Shaping a minibinder against a GGDEF domain-containing protein

Our target, a GGDEF domain-containing protein from the Parcubacteria group: MWHWFFDLFCLGLLFSFMVDQLTFLWVRRVYYLVYRLMIWSKGYVIFIDIDNFKKFNDEYGYETGDKVLRRVGVILLTETRLRAFRWGGEELCILLPWSSKEKAAQLAERMRRRVQEAGIGELKVTVSCGVAKYEEDARRLLQVIKNNGKNQVLLSE

Our starting binder, 66 residues long: DGYTEEEVEALFEEAARRLEEDADEIEADDDLSDEEKQRAYQAAMGRIFLIYFTALARLAEREARQ

This is the structural model for those sequences.
Amino acid sequence: MWHWFFDLFCLGLLFSFMVDQLTFLWVRRVYYLVYRLMIWSKGYVIFIDIDNFKKFNDEYGYETGDKVLRRVGVILLTETRLRAFRWGGEELCILLPWSSKEKAAQLAERMRRRVQEAGIGELKVTVSCGVAKYEEDARRLLQVIKNNGKNQVLLSE
Amino acid sequence: DGYTEEEVEALFEEAARRLEEDADEIEADDDLSDEEKQRAYQAAMGRIFLIYFTALARLAEREARQ
């Protein structure tokens, strides 16, 4: 009897270390473990940045930024069946092993639309997504989007 | 005695709908402090992880018997 409770306690503690406590997305360390395995699957990565996140914190306080992250986190987790990661403060990502470019792009566009439609009170919240085979390419696309109006999905060739 | 792939998908879709409703209700509740909202959010998120991984385990059990 007692060893079952101890095992459950240890599993719960390990799980709490693997997920971000604000968003319940997987942590960056878990992302890199899975990403290394994914390079053999010919899959895609989606890197996501929350548009104007610093502005939300600066104008409305950290509580508002936390609400934004929670809302985006729920959308990402439900759209990806729990395959979303918090890579940085406002940087999120999705790993799609054995996926096509077309399927990854469709998912990214669906998530972008859902975030835009959800909002938080009167706040317009949008995300920008870079879709590529490799992390560096996906993140580079986010820089292009930053200079071209935000709130869009770009795909690597 | 285990789940099919279709049953797992249906369970996740229902759990996801409920999670989204719970998250909206939590954020809208002005009687909760930010700490209380975070704990409620974590509980709601924990439930969808539990539901989904349990369903996947039952699917794997069913496929192993076939």

Two binder helices lie across the site. There the target offers a helical face with Val74, Leu77 and Thr78, charged residues such as Glu63, Asp66, Arg70 and Arg114, and loops bearing Phe24, Trp26, Arg81 and Leu82. Every structure and binding verdict here comes from computation, not experiment. We compare each variant with the baseline, the best design so far.

1. We begin with Ala23→Asp + Gln38→Trp. Ala23 grazes target Val74; Gln38 hydrogen-bonds to target Arg70 and the backbone of Gln21 and Leu22. With these substitutions, predicted binding appears greatly diminished. No reliable placement emerges, so we cannot read new contacts or blame either change alone.

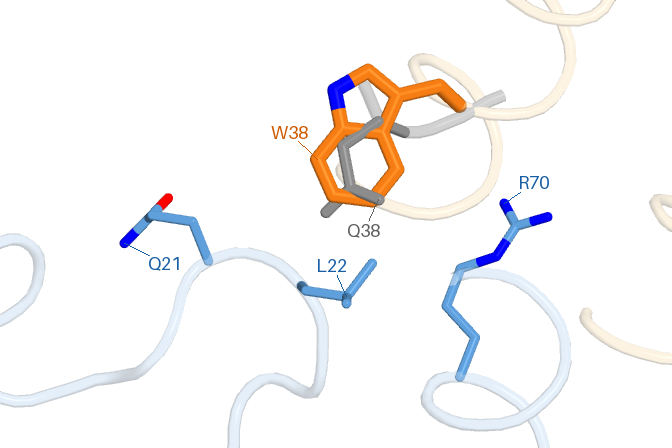
Gln38→Trp near Gln21, Leu22 and Arg70, with the old side chain gray, the new one orange and target residues blue. Throughout, dashed lines are the polar contacts of just the one model drawn; the discussion ignores those that don't recur across predictions.

2. Met45→Ala shortens a second-helix side chain resting on target Phe24 and Leu77. This is likely a better binder than the baseline, and we carry it forward. Alanine still touches Phe24, while binder Leu19 moves from Val74 to Leu77. Perhaps the smaller residue lets the helices settle more comfortably.

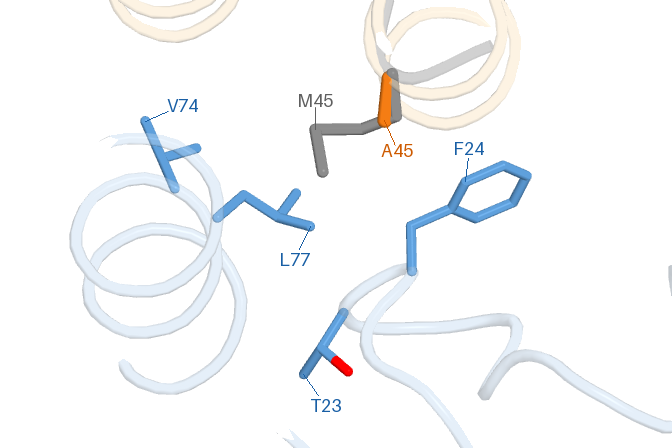
Met45→Ala beside target Phe24, Val74 and Leu77.

3. Tyr52→Ala removes a second-helix ring lying against target Arg81 and Leu82. The prediction is a probable large impairment. Alanine hardly reaches Leu82, and binder Phe12 loses Thr78. The ring presumably covers this loop as a methyl group cannot.

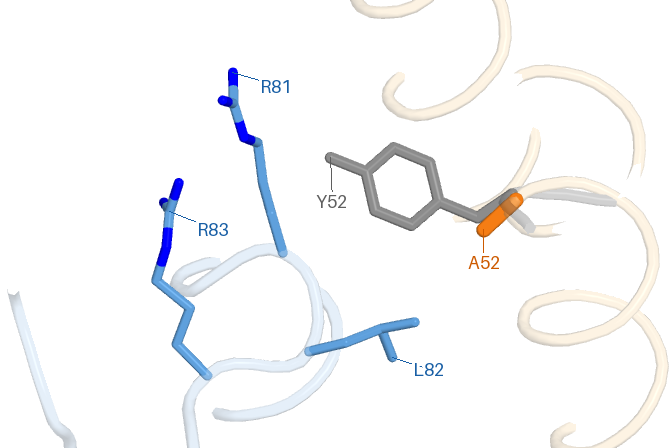
Tyr52→Ala beside target Arg81, Leu82 and Arg83.

4. Phe12→Tyr adds a hydroxyl to a first-helix ring contacting target Thr78, Arg81 and Leu82. The modelled grip neither tightens nor loosens, so the baseline stays. Tyrosine hydrogen-bonds to the backbone of Leu77 and Arg81 but gives up packing on Thr78 and Leu82. Gains and losses may cancel.

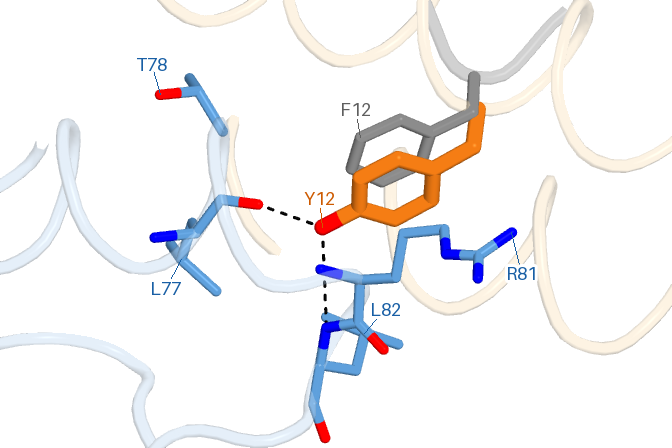
Phe12→Tyr among target Leu77, Thr78, Arg81 and Leu82.

5. Phe12→Trp + Ala45→Trp enlarges that same ring and the alanine touching target Phe24. This variant should bind far less avidly than the baseline, by prediction. Trp12 hydrogen-bonds to the Thr78 backbone but leaves Leu82, Trp45 reaches Leu77, and binder Glu27 loses its salt bridge to Arg70. The combined bulk may disturb the fit.

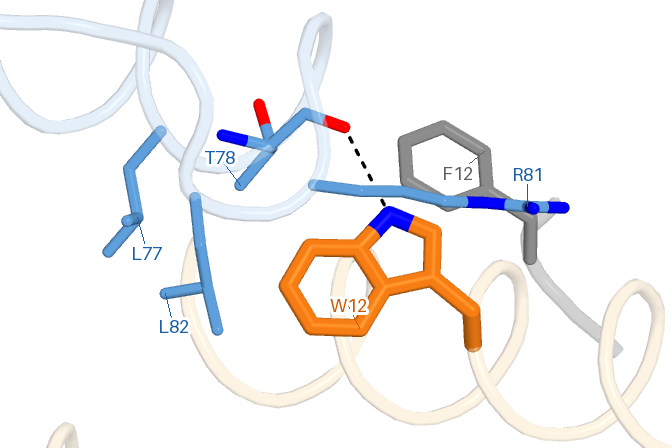
Phe12→Trp among target Leu77, Thr78, Arg81 and Leu82.

6. Glu9→Gln + Glu20→Leu neutralizes two first-helix acids. Glu9 pairs with target Arg81; Glu20 pairs with Arg114 and hydrogen-bonds to Thr78. With both replaced, predicted binding appears sharply diminished. The binder's position is too uncertain to interpret, though losing charges that complement arginines is a plausible cause.

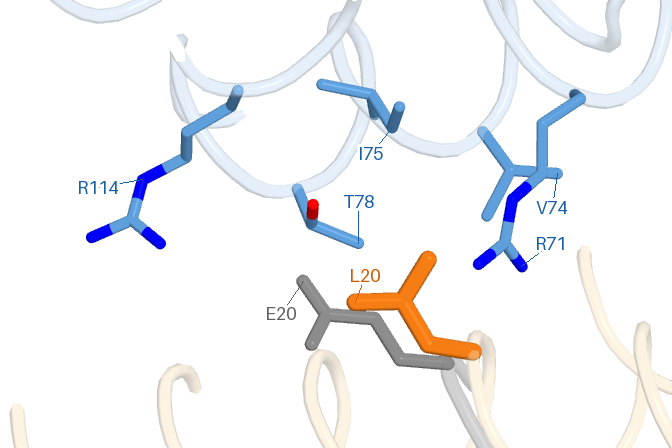
Glu20→Leu near target Val74, Thr78 and Arg114.

7. Consider Ala16→Arg + Phe49→Gln. Ala16 touches target Thr78, and Phe49 nestles among target Phe15, Val19, Phe24, Trp26, Leu77 and Leu82. The result is likely a much poorer binder. Arg16 brings positive charge near Arg114, while Gln49 hydrogen-bonds to the Phe24 backbone but loses Val19, Trp26 and Leu77. Repulsion, an underfilled hydrophobic pocket, or both could be responsible.

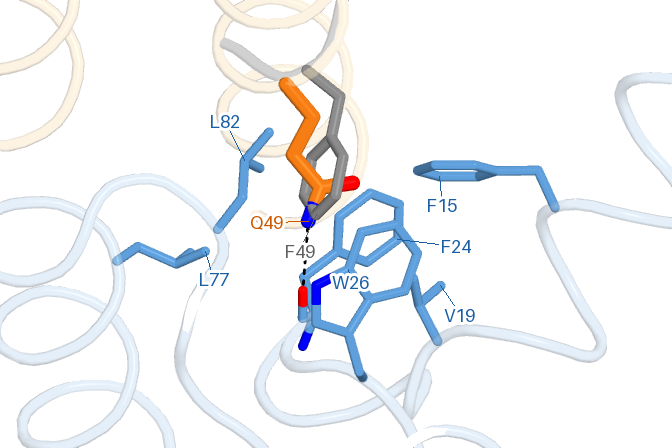
Phe49→Gln among target Phe15, Val19, Phe24, Trp26, Leu77 and Leu82.

8. Tyr41→Phe alters a second-helix residue that hydrogen-bonds to the backbone of target Thr23 and lies against Thr23, Arg70 and Val74. The prediction is a probable wash, and we keep tyrosine. The hydrogen bond goes but the ring's contacts survive, suggesting that the ring does most of the work.

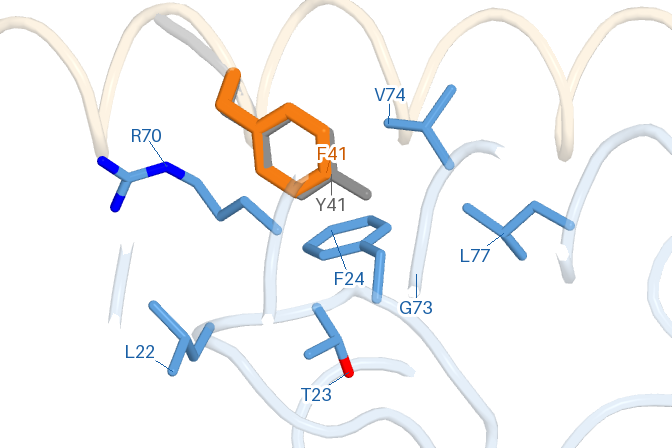
Tyr41→Phe beside target Thr23, Arg70 and Val74.

9. Glu9→Asp + Phe49→Tyr shortens the acid paired with target Arg81 and adds a hydroxyl to the ring in the hydrophobic pocket. The modelled grip tightens, and this becomes our baseline. Asp9 keeps the salt bridge; Tyr49 keeps the packing and adds a hydrogen bond to the Phe24 backbone. That combination is an attractive explanation, but we cannot separate the two substitutions.

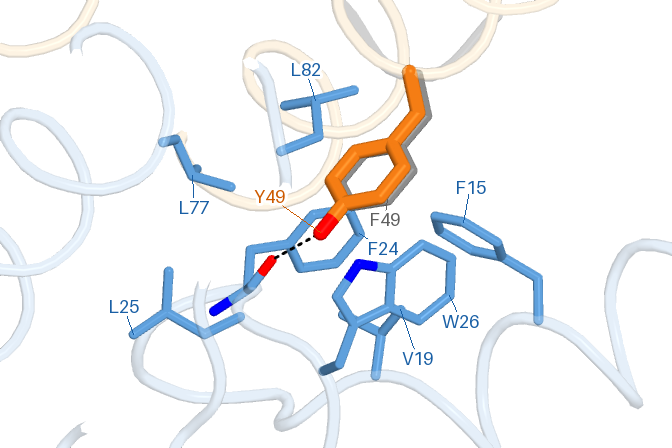
Phe49→Tyr among target Phe15, Phe24, Trp26, Leu77 and Leu82.

10. We try Phe12→Tyr on this baseline, where the ring still meets target Thr78, Arg81 and Leu82. The variant is expected to bind less avidly. The backbone hydrogen bonds to Leu77 and Arg81 return, but the ring leaves Thr78, and binder Glu20 loses its hydrogen bond there. Accommodating the hydroxyl may cost more than it returns in this setting.

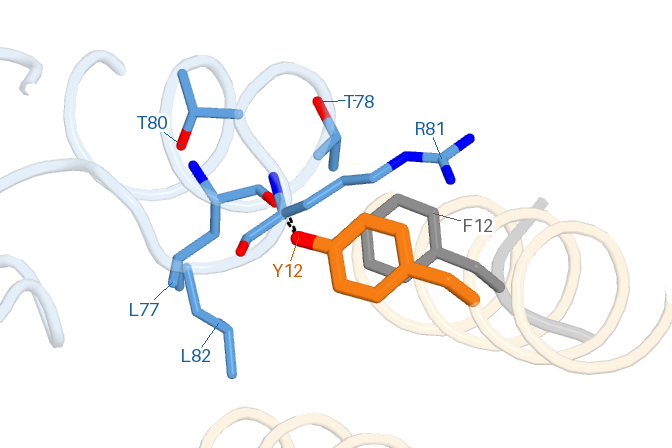
Phe12→Tyr beside target Leu77, Thr78, Arg81 and Leu82.

11. Tyr52→Ala again takes the ring off target Arg81 and Leu82. In its presence, predicted binding appears greatly diminished. Alanine only brushes Leu82, binder Phe12 loses Thr78, and binder Gln38 loses Leu22. The ring may help seat the wider interface.

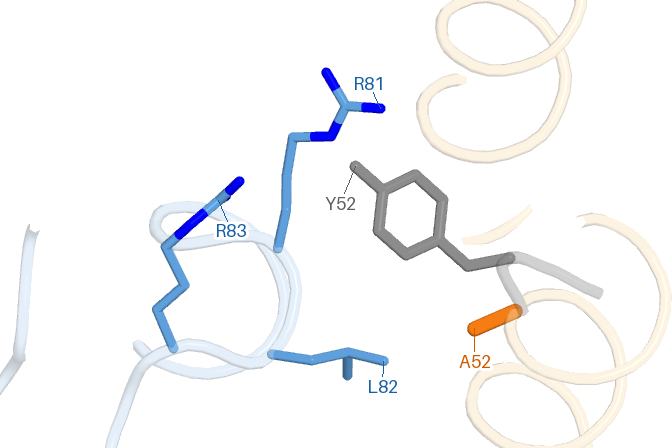
Tyr52→Ala next to target Arg81 and Leu82.

12. Asp34→Arg reverses a second-helix charge sitting against target Glu63, another acid. This is likely a better binder, and we adopt it as the baseline. Arginine forms a salt bridge with Asp66 and leans on Tyr62. Trading repulsion for attraction at this acidic patch probably explains the gain.

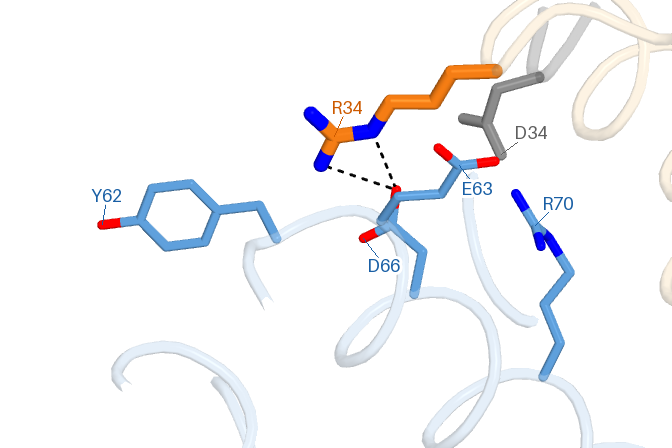
Asp34→Arg near target Tyr62, Glu63 and Asp66.

13. With Arg34 in place, we revisit Phe12→Tyr, at the ring touching target Thr78, Arg81 and Leu82. The prediction is a probable impairment. Tyrosine hydrogen-bonds to the backbone of Leu77, Arg81 and Leu82, yet again abandons Thr78. Apparently extra hydrogen bonds at best offset the lost packing.

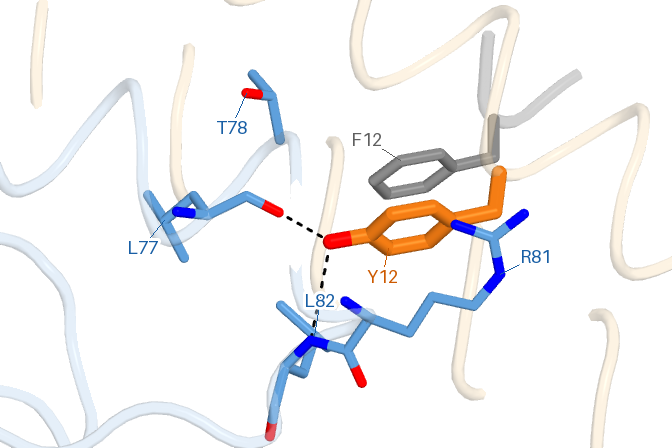
Phe12→Tyr against target Leu77, Thr78, Arg81 and Leu82.

14. Ala23→Leu enlarges a first-helix residue that scarcely reaches target Val74. The modelled grip loosens. Leucine does pack against Val74, but binder Glu20 stops packing on Thr78 and binder Arg34 leaves Tyr62. The larger side chain may nudge its neighbors out of place.

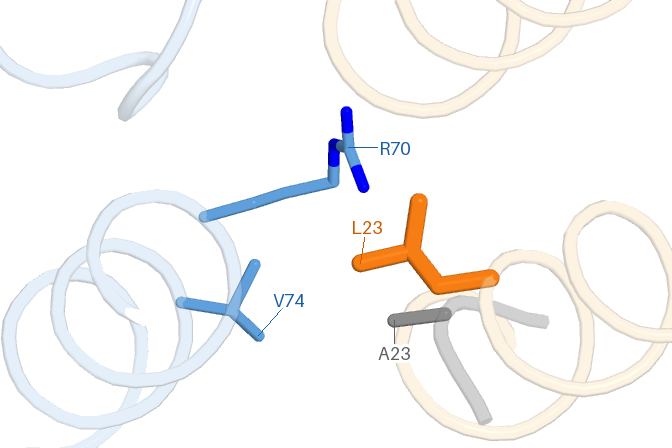
Ala23→Leu near target Arg70 and Val74.

15. Asp9→Asn + Glu27→Asp changes two acids, paired with target Arg81 and Arg70 respectively. This variant is expected to bind far less avidly. Asn9 holds Arg81 by a hydrogen bond without the salt bridge, and the shorter Asp27 switches to Arg71. Lost charge or lost reach could each contribute.

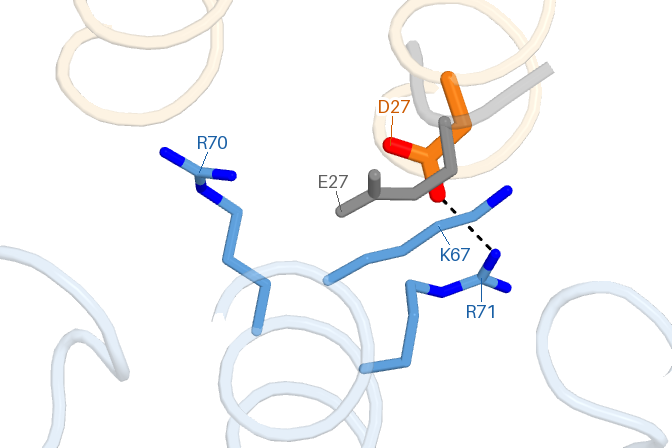
Glu27→Asp near target Lys67, Arg70 and Arg71.

16. Next comes Lys37→Ser + Tyr41→Phe. Lys37 pairs with target Glu63 but sits near the like-charged Lys67; Tyr41 still hydrogen-bonds to the Thr23 backbone. Predicted binding appears unaffected, so the baseline stands. Serine just grazes Arg70, perhaps shedding attraction and repulsion in similar measure, while phenylalanine again preserves the ring's packing.

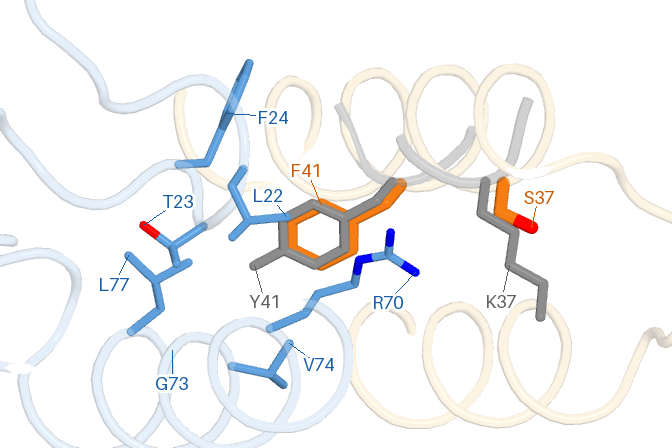
Tyr41→Phe and Lys37→Ser, with target Thr23, Arg70 and Val74 shown.

17. Glu20→Tyr replaces the acid that pairs with target Arg114 and hydrogen-bonds to Thr78. This is likely a far poorer binder. Tyrosine still bonds to Thr78 and adds packing on Val74 and Ile75, but the Arg114 salt bridge disappears, as does binder Arg34's with Asp66. Added surface seems a poor substitute for charge here.

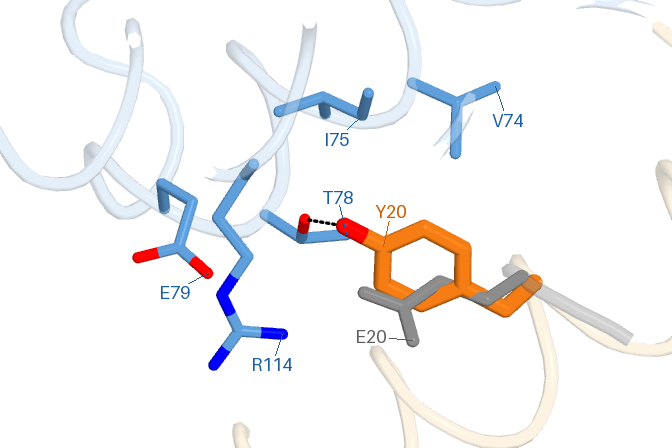
Glu20→Tyr near target Val74, Ile75, Thr78 and Arg114.

18. We test Tyr52→Ala on the current baseline, where the ring still covers target Arg81 and Leu82. The prediction is a probable large impairment. Alanine touches Leu82, but the binder shifts, breaking salt bridges from its Glu13 to Arg81 and its Glu27 to Arg70. Again, the ring looks like an anchor.

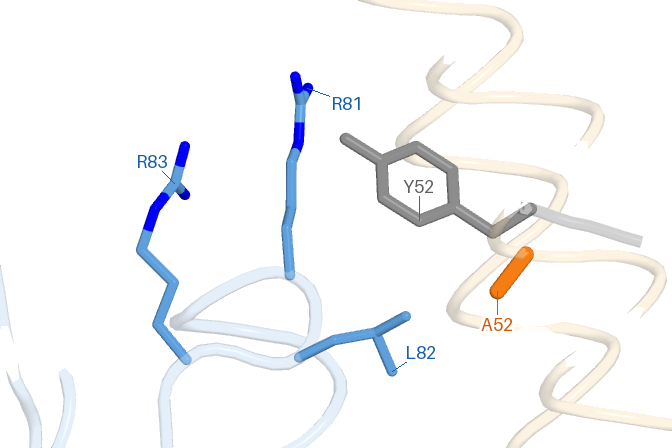
Tyr52→Ala alongside target Arg81, Leu82 and Arg83.

Our best design is variant 12, carrying Glu9→Asp + Asp34→Arg + Met45→Ala + Phe49→Tyr. It has a confidently modelled interface and is predicted to bind far better than the starting design.

Its sequence: DGYTEEEVDALFEEAARRLEEDADEIEADDDLSREEKQRAYQAAAGRIYLIYFTALARLAEREARQ

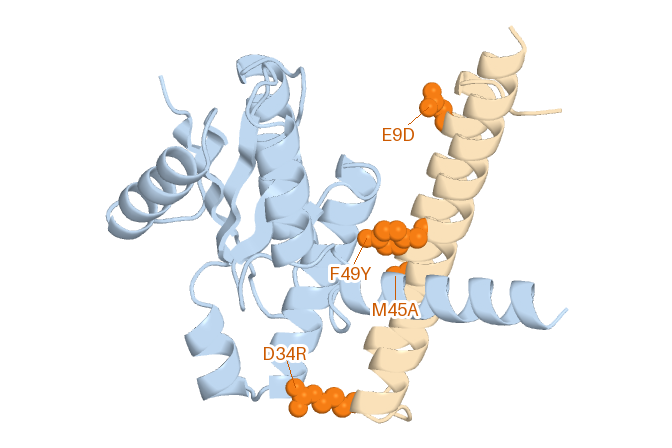
The final complex, with the target pale blue, the binder pale orange and side chains that differ from the start as orange spheres.

So what does this target want? The predictions favor an aromatic core: Tyr52 over target Arg81 and Leu82, Phe12 against Thr78, and a ring at binder position 49 in the pocket around Phe24 and Trp26. Tyrosine there can also bond to the backbone, though its benefit appears only together with Asp9. At binder position 41, tyrosine and phenylalanine serve about equally, while positions 23 and 45 fare best as alanine.

Around that core, the predictions favor complementary charges: binder Glu20 facing Arg114, Arg34 facing Asp66 and, on evidence from paired substitutions only, acids at 9 and 27 facing Arg81 and Arg70. They disfavor stripping the ring from 52, losing the charge at 20, placing an acid at 34, and adding bulk or hydrogen bonds at the expense of contacts the binder already makes.